# Mutating a helical minibinder against RhoA

A tryptophan on a beta strand is the landmark of this site on human RhoA, a small GTPase that regulates the actin cytoskeleton. Nearby lie a pair of helical leucines and a rim of largely polar loops. Every structure and outcome here was predicted, and none came from a binding experiment.

RhoA sequence: MAAIRKKLVIVGDGACGKTCLLIVFSKDQFPEVYVPTVFENYVADIEVDGKQVELALWDTAGQEDYDRLRPLSYPDTDVILMCFSIDSPDSLENIPEKWTPEVKHFCPNVPIILVGNKKDLRNDEHTRRELAKMKQEPVKPEEGRDMANRIGAFGYMECSAKTKDGVREVFEMATRAALQARRGKKKSGC

Starting binder: PLSEEEWAMIMQIMRRFVEEYAGSEGAEAAYERMRDALDRVLEGGEDARELRREFMRIIRERQ

In silico complex, binder last:
């Protein structure tokens, strides 16, 4: 049986854990073995709703400051993971200010999963103290859900690449979203 | 004009794209969409034409 192929692109502020999230999902390991690649085809197999999907994983780490060129990663995208970090309210603020406008412009009709990463830091004392110095606090679950509704995301998920909590569920939701948008690929898409 | 770093980034994106689609049934349609993206993103200038030529070279090398 031939596998269904889908393309996933992950975007978001630098240091929100994009690369670690992809590595944990694809390798089932938190990175103790860092494999730097310049020409890397990250592909993971996943089964969702009885369907076998070959998921191409496109990381945009290192492209955060190349706004003009980043859209070259978007052609033929089936689903976007739009990431912020729960320990960074500023990274959540960039979701409507930077990432959503770009993705909606270049990837019309492509489903977006809003992902709050680093869930393990929400109750971390050091994290809370550092944020409190700036009169901030870790992102609350309702703030993430409200943002997902605001940007019209397919869904909202929280996870931790460090503990693996929620990671598989993020990619299962993304794969399901990509499968539902299969017919949209015949449009000019991304 | 593109810097050396920007050029290298685009070349990496194009190589990955070809590696992912080479030999697939929809490869030619995907390649056309990437060429359109190059023109759109680079606004159809000299760099876009040069990079389209490089893209075609990468495609031929993979075939």
């Amino acid at each position: 049986m031939a596998a269904i192929r889908k393309k996933l692109v992950i975007v978001g502020d630098g240091a929100c854990g994009k690369t670690c999230l992809l590595i944990v999902f694809s390798k089932d390991q938190f990175p103790e073995v860092y494999v730097p690649t310049v020409f890397e085809n990250y592909v993971a197999d996943i089964e969702v709703d009885g369907k076998q999907v070959e998921l191409a994983l496109w990381d945009t780490a290192g492209q955060e400051d190349y706004d003009r060129l980043r859209p070259l990663s978007y052609p033929d995208t089936d689903v976007i993971l739009m990431c912020f970090s729960i320990d960074s309210p500023d990274s959540l603020e960039n979701i409507p200010e930077k990432w959503t406008p770009e993705v909606k412009h270049f990837c019309p009709n492509v489903p977006i999963i809003l992902v709050g990463n680093k869930k393990d830091l929400r109750n971390d004392e050091h994290t809370r103290r550092e944020l409190a110095k700036m009169k901030q606090e870790p992102v609350k679950p309702e703030e993430g859900r409200d943002m997902a509704n605001r940007i019209g995301a397919f869904g909202y998920m929280e996870c931790s690449a460090k503990t693996k909590d929620g990671v598989r569920e993020v990619f299962e939701m993304a794969t399901r979203a990509a499968l539902q948008a299969r017919r949209g690929k015949k449009k000019s898409g991304c | 004009p593109l810097s050396e770093e920007e050029w290298a980034m685009i070349m990496q994106i194009m190589r990955r794209f070809v590696e992912e689609y080479a030999g697939s049934e929809g490869a030619e349609a995907a390649y056309e969409r990437m060429r359109d993206a190059l023109d759109r993103v680079l606004e159809g200038g000299e760099d876009a034409r040069e990079l389209r030529r490089e893209f075609m070279r990468i495609i031929r090398e993979r075939q």

The binder faced RhoA's Trp58, Leu69 and Leu72 with its first two helices. In each round, a script mutated the best design so far, and the variant was compared with that design.

## Round 1: p.Arg16Pro/p.Glu19Asp

In helix 1, binder Arg16 hydrogen-bonded to RhoA's Asn41 and the backbone of its Glu40, Tyr42 and Leu57, while resting against Trp58. Binder Glu19 only grazed target Asn41.

The pair was predicted to be severely damaging, and the variant could not be placed reliably on RhoA. Proline distorts helices and cannot supply arginine's hydrogen bonds, a plausible cause, although this round did not separate the mutations.

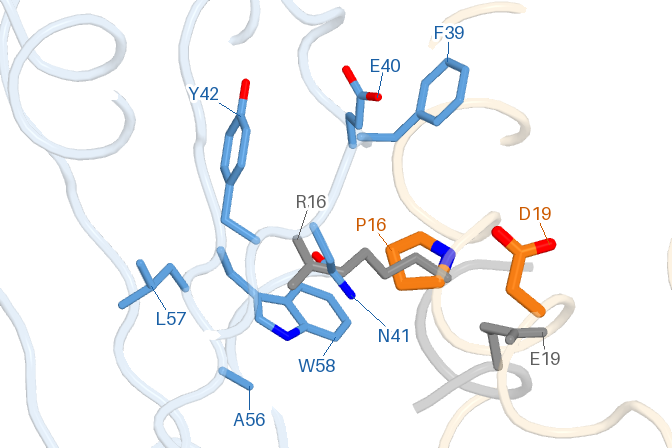
The p.Arg16Pro/p.Glu19Asp sites, with old side chains gray, new ones orange and RhoA residues, including Asn41 and Trp58, blue. Dashes in these pictures mark polar contacts in a single prediction; some don't hold up in repeat predictions, and the text doesn't count them.

## Round 2: p.Arg40Glu

Binder Arg40, in helix 2, hydrogen-bonded to target His105 and leaned on Phe106. Reversing its charge left the prediction essentially unchanged, and the starting design stayed. Glutamate kept both partners, suggesting that a positive charge was unnecessary here.

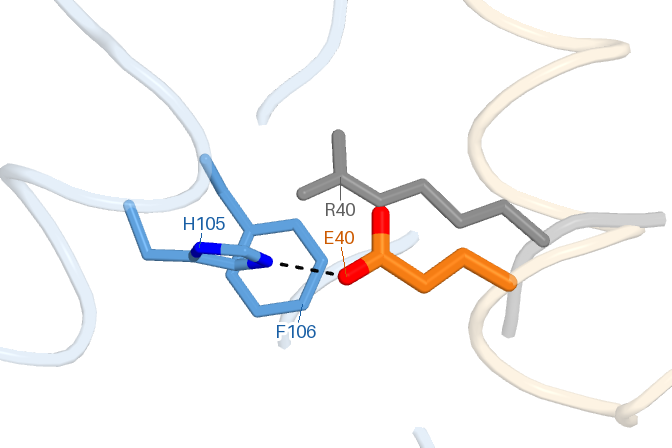
The p.Arg40Glu mutation beside RhoA His105 and Phe106.

## Round 3: p.Phe17Ile/p.Glu20Tyr

Both binder residues sat in helix 1 against target Trp58. Phe17 also reached target Pro75, and Glu20 made a backbone hydrogen bond with target Arg5.

This variant came out far behind in the prediction. Tyr20 kept that bond and touched RhoA's Arg5, Lys7, Ala56 and Trp58, but Ile17 lost target Pro75, and helix 2 lost contacts with RhoA's Leu72, Pro75 and His105. Looser packing there may have outweighed the gains, though neither mutation was tested alone.

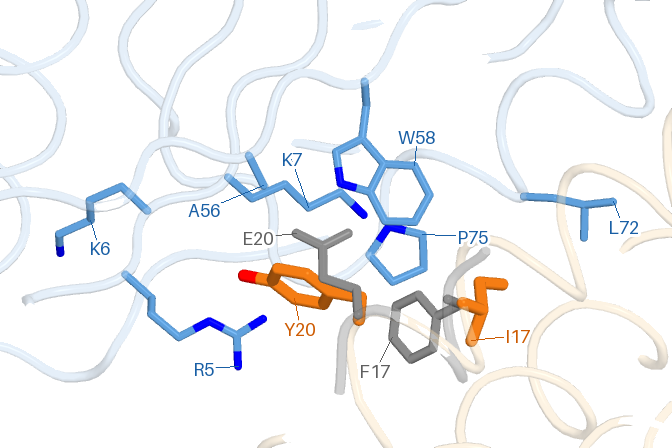
The p.Phe17Ile/p.Glu20Tyr pair with RhoA Arg5, Trp58 and Pro75.

## Round 4: p.Glu5Arg

Early in helix 1, binder Glu5 hydrogen-bonded to target Tyr66. With arginine, the modelled interaction got slightly stronger, and the mutation was carried forward. The new residue bonded to the same tyrosine, so the contacts did not explain the gain.

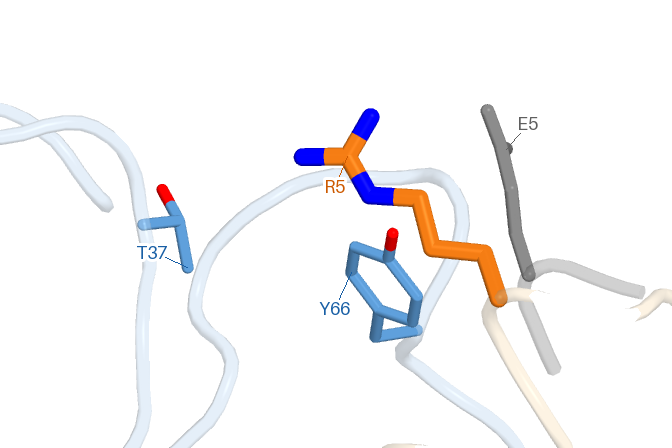
The p.Glu5Arg mutation near RhoA Thr37 and Tyr66.

## Round 5: p.Arg16Gln

This mutation shortened and neutralized the binder arginine that bonded to RhoA's Asn41 and nearby backbone. The result was inferior by the score and was dropped. Gln16 still lay against target Asn41 and Trp58 but made none of the hydrogen bonds, probably because it lacked the reach and multiple donors of arginine.

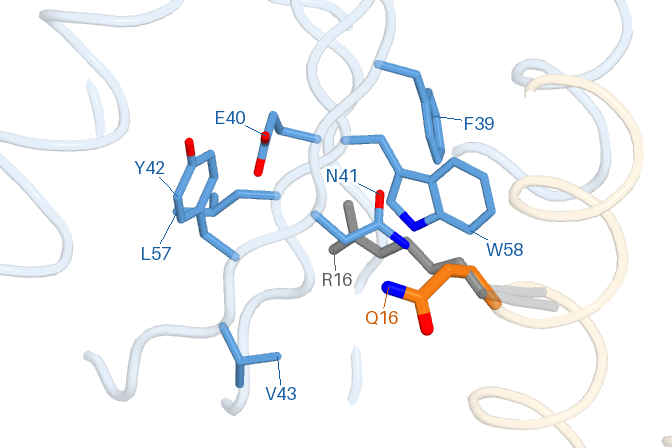
The p.Arg16Gln mutation among RhoA Asn41, Tyr42, Leu57 and Trp58.

## Round 6: p.Arg40Phe

An aromatic ring replaced binder Arg40, the partner of target His105 and Phe106. It was predicted to be tolerated, without benefit, and was not kept. Phe40 gave up the hydrogen bond and settled against RhoA's Pro71 and Phe106, perhaps an even trade of polar for nonpolar contact.

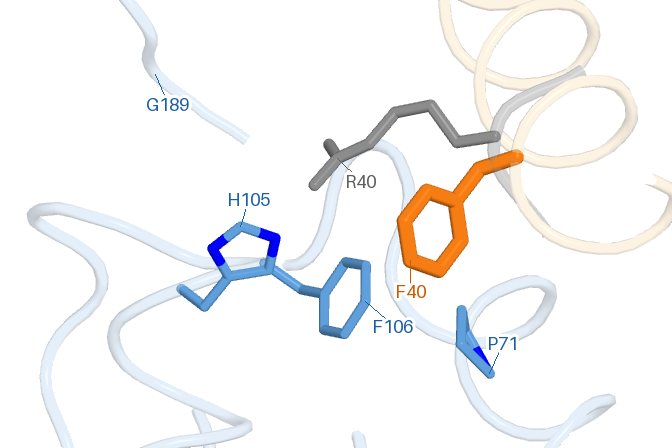
The p.Arg40Phe mutation with RhoA Pro71, His105 and Phe106.

## Round 7: p.Ser24Glu

Ser24, in a binder loop, made only glancing contact with target Arg5. The modelled interaction got weaker with glutamate, so serine stayed.

Glu24 formed no salt bridge with that arginine and still just brushed it. Elsewhere, binder Glu6 lost its salt bridge to target Arg68, and binder Arg16 its hydrogen bond to target Asn41. The loop change may have shifted how the helices sat.

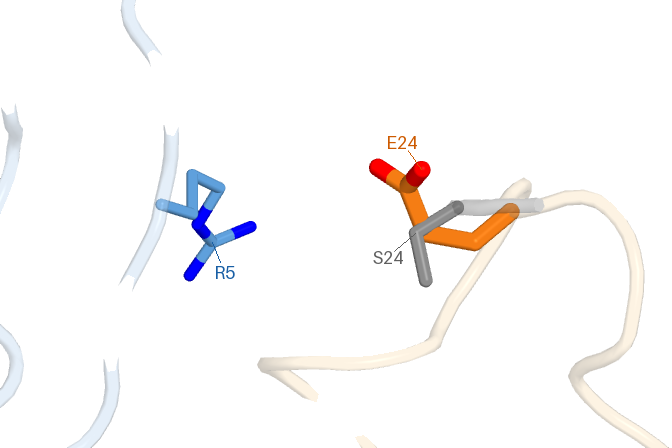
The p.Ser24Glu mutation next to RhoA Arg5.

## Round 8: p.Ile10Val/p.Arg40Glu

Binder Ile10, in helix 1, nestled against target Leu69 and Leu72, while binder Arg40 met target His105 and Phe106. Together the mutations came out slightly ahead in the prediction, and both were kept.

Val10 still touched both leucines, binder Glu40 bonded to target His105, and binder Leu2 now reached target Leu69. Since p.Arg40Glu alone had been neutral in the starting design, the smaller valine may have helped, though a joint effect remained possible.

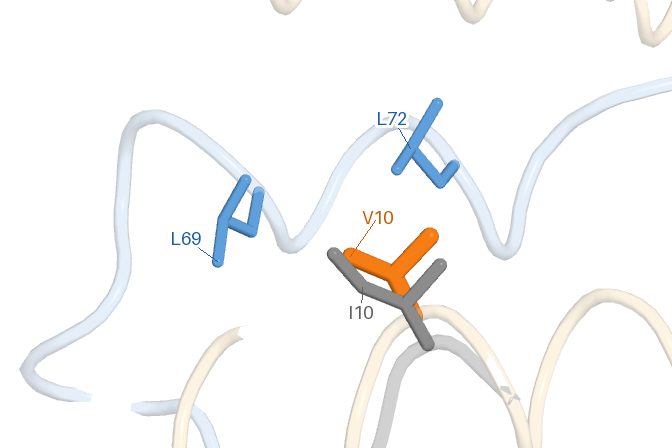
The p.Ile10Val mutation against RhoA Leu69 and Leu72.

## Round 9: p.Glu32Gln

From helix 2, binder Glu32 formed a salt bridge with Lys187 near RhoA's C terminus. The amide version was level by the score and was not adopted. Gln32 had no lasting partner on the target, which suggested that the bridge had contributed little.

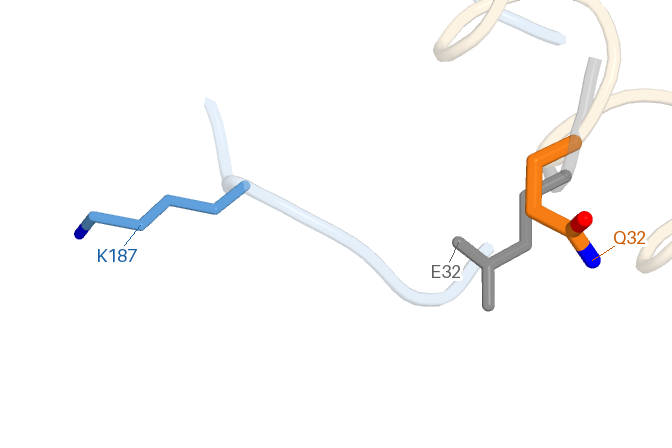
The p.Glu32Gln mutation with RhoA Lys187.

## Round 10: p.Leu51Met

Binder Leu51 lay in helix 3, without consistent contact with RhoA. Methionine made no appreciable difference to the prediction, so leucine remained. The new side chain also stayed off the target, and a similar hydrophobic residue away from the interface was probably easy to accommodate.

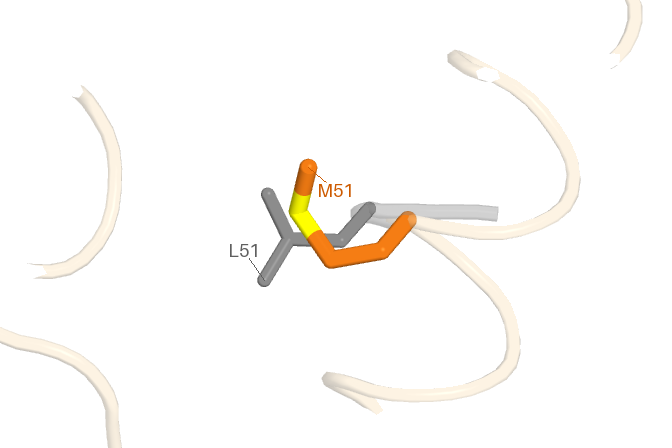
The p.Leu51Met mutation, with no RhoA residue close enough to draw.

## Round 11: p.Arg16Ile

In the best design so far, binder Arg16 hydrogen-bonded to RhoA's Asn41 and the backbone of its Tyr42 and Leu57, alongside Trp58. Isoleucine made the modelled interaction much weaker.

Ile16 touched target Glu40, Asn41 and Trp58, but its hydrocarbon side chain could donate no hydrogen bonds. As with glutamine, occupying the space apparently could not replace arginine's polar network.

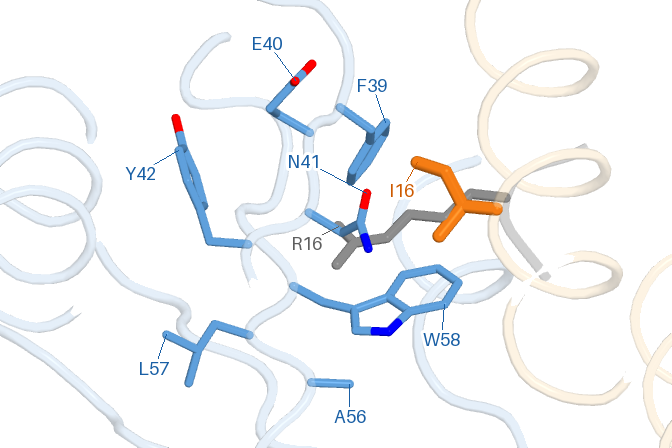
The p.Arg16Ile mutation among RhoA Glu40, Asn41 and Trp58.

## Round 12: p.Met9Asp

Binder Met9, in helix 1, stretched across target Gln63, Tyr66 and Leu69. Aspartate was predicted to be tolerated but offered no advantage and was set aside. Asp9 touched target Phe39 instead, and binder Ile13 gained the same partner, possibly offsetting the lost methionine contacts.

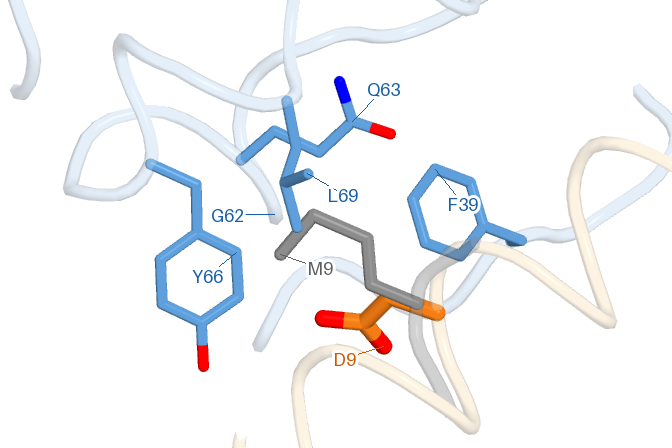
The p.Met9Asp mutation with RhoA Phe39, Gln63, Tyr66 and Leu69.

## Round 13: p.Glu19Asp

Binder Glu19, in helix 1, had no regular partner on RhoA. Shortening it produced a near tie in the prediction, and glutamate stayed. Asp19 did not engage the target either. Although the background had changed, this pointed to proline as the likely source of the damage in round 1.

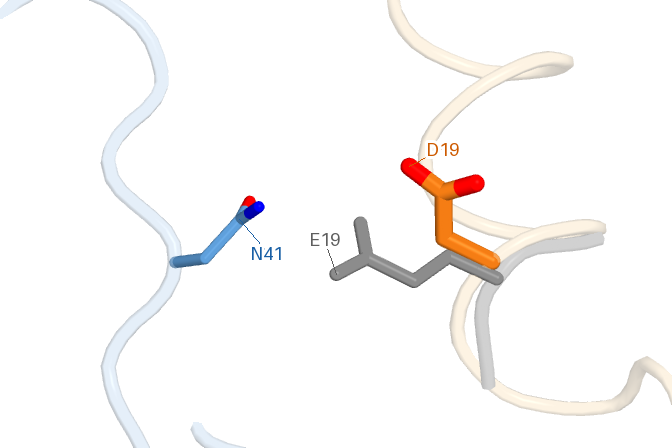
The p.Glu19Asp mutation near RhoA Asn41.

## Round 14: p.Glu6Met

Glu6, in the binder's first helix, rested against target Tyr66 and Leu69. The methionine variant came out behind in the prediction. Met6 kept only the leucine contact, and binder Leu2 lost its hold on that residue. Charge may also have mattered, since Glu6 paired with target Arg68 in some other models.

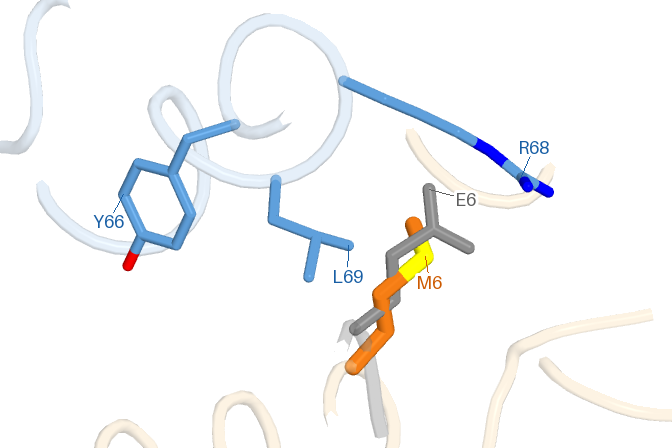
The p.Glu6Met mutation beside RhoA Tyr66, Arg68 and Leu69.

## Round 15: p.Tyr21Thr

Late in helix 1, binder Tyr21 lay against target Asp76. Threonine was predicted to be advantageous and joined the best design so far.

Thr21 itself made no persistent contact with RhoA, while binder Val41 gained one with target Pro71. Removing a bulky ring beside a charged residue may have let the helices settle better, but the contacts offered only indirect support.

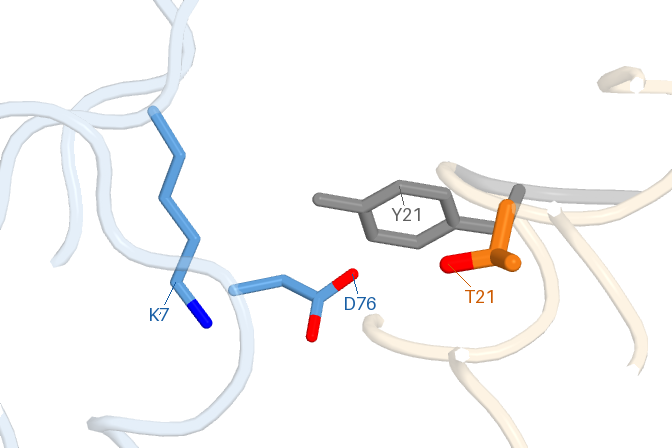
The p.Tyr21Thr mutation with RhoA Lys7 and Asp76.

## Round 16: p.Gln12Leu/p.Leu38Glu

Binder Gln12, in helix 1, skimmed target Val38 and Phe39, while binder Leu38, in helix 2, pressed against target Leu72. The double mutant was far inferior by the score, and its placement was too uncertain to assign contacts. Putting a charge against a leucine could have been costly, but the two mutations were never separated.

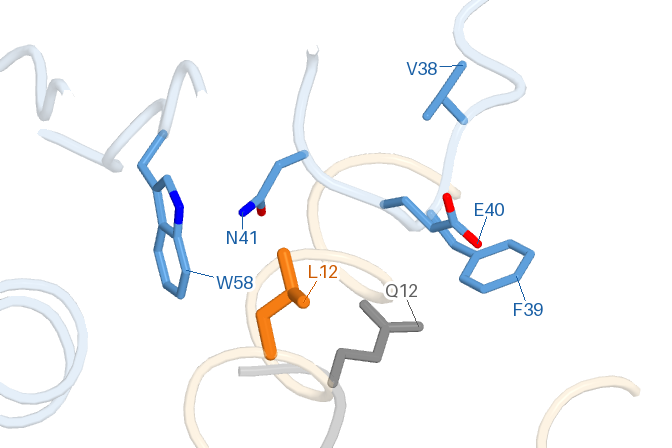
The p.Gln12Leu mutation near RhoA Val38, Phe39 and Trp58.

## Round 17: p.Pro1Trp

The binder's N-terminal Pro1 lightly brushed target Arg68. With tryptophan there, the modelled interaction became far weaker.

Trp1 made a backbone hydrogen bond with that arginine, but binder Met9 and Val41 both lost target Leu69. The large ring may have disturbed packing around the leucine, though the contacts did not fully explain so steep a drop.

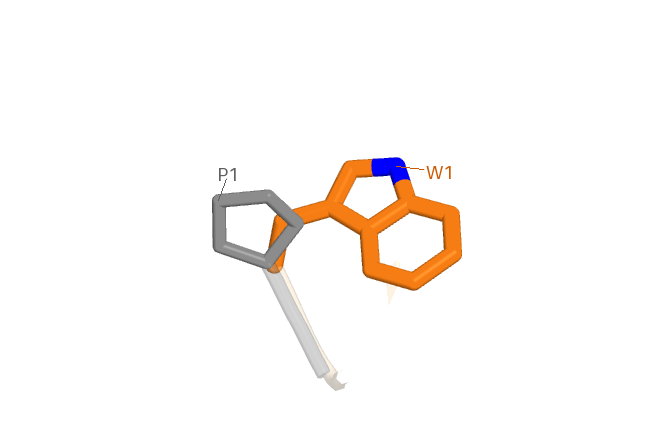
The p.Pro1Trp mutation, with no RhoA residue near enough to be shown.

## Round 18: p.Phe17Trp/p.Val41Trp

Binder Phe17 now touched target Pro75 and Asp76, and Val41, in binder helix 2, fitted against target Leu69, Pro71 and Leu72. Enlarging both was predicted to be highly damaging, and no dependable model of the complex emerged. Crowding was a plausible reason, with either tryptophan or both responsible.

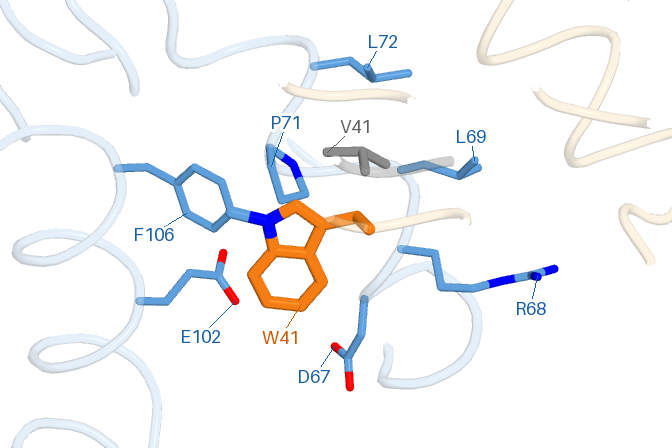
The p.Val41Trp mutation among RhoA Leu69, Pro71 and Leu72.

## Round 19: p.Met9Asn

Binder Met9 still spanned target Gln63, Tyr66 and Leu69. Asparagine scored about the same and was not retained. Asn9 exchanged that packing for a hydrogen bond to target Gln63. Together with the aspartate result, this suggested that the position did not need a hydrophobic side chain.

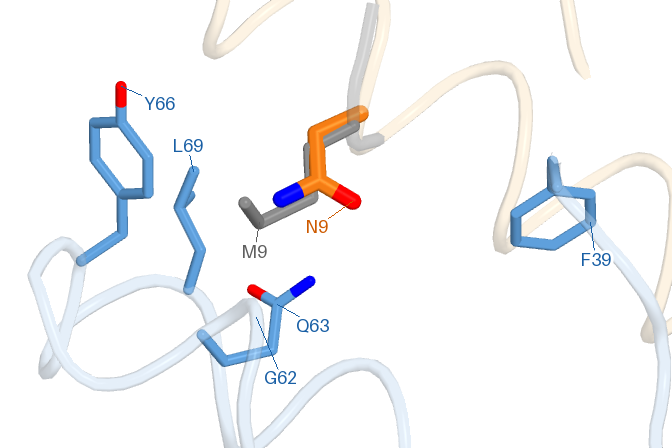
The p.Met9Asn mutation with RhoA Gln63, Tyr66 and Leu69.

## The resulting design: p.Glu5Arg/p.Ile10Val/p.Tyr21Thr/p.Arg40Glu

The best design overall was the one from round 15. It came out far ahead of the start in the prediction, with a confidently modelled interface.

Final binder: PLSEREWAMVMQIMRRFVEETAGSEGAEAAYERMRDALDEVLEGGEDARELRREFMRIIRERQ

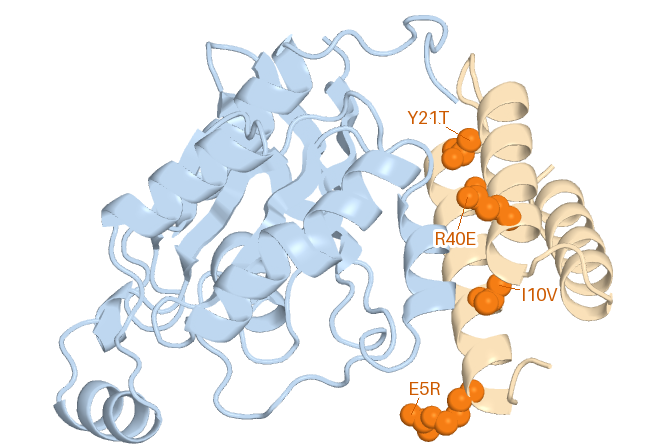
The final complex, with RhoA pale blue, the binder pale orange and side chains that differ from the start as orange spheres.

## What the predictions favored against RhoA

The clearest preference was for arginine at binder position 16, lying against target Trp58 and donating hydrogen bonds to the backbone of RhoA's Tyr42 and Leu57. Neither an amide nor a branched hydrocarbon could stand in for it.

The favored design also covered RhoA's Leu69, Leu72 and Pro75 with hydrophobic binder residues: Val10, Ile13, Phe17, Met34, Leu38 and Val41. Their individual importance was less certain, since they were mutated only in pairs or not at all. Around them, the predictions preferred glutamate over methionine at binder position 6, near target Arg68, threonine over tyrosine at 21 and, slightly, arginine over glutamate at 5. Binder positions 9 and 40 accepted quite different chemistries, and 19, 32 and 51 tolerated conservative swaps.

The changes to avoid, by these predictions, were replacing binder Arg16 or introducing Trp1, Met6 or Glu24. Combinations that altered binder Phe17, or placed charge or extra bulk against the target's leucines, also fared poorly. Several of these variants gained contacts and still fell behind, so preserving the arginine network and the hydrophobic fit appeared to matter more than touching more of RhoA.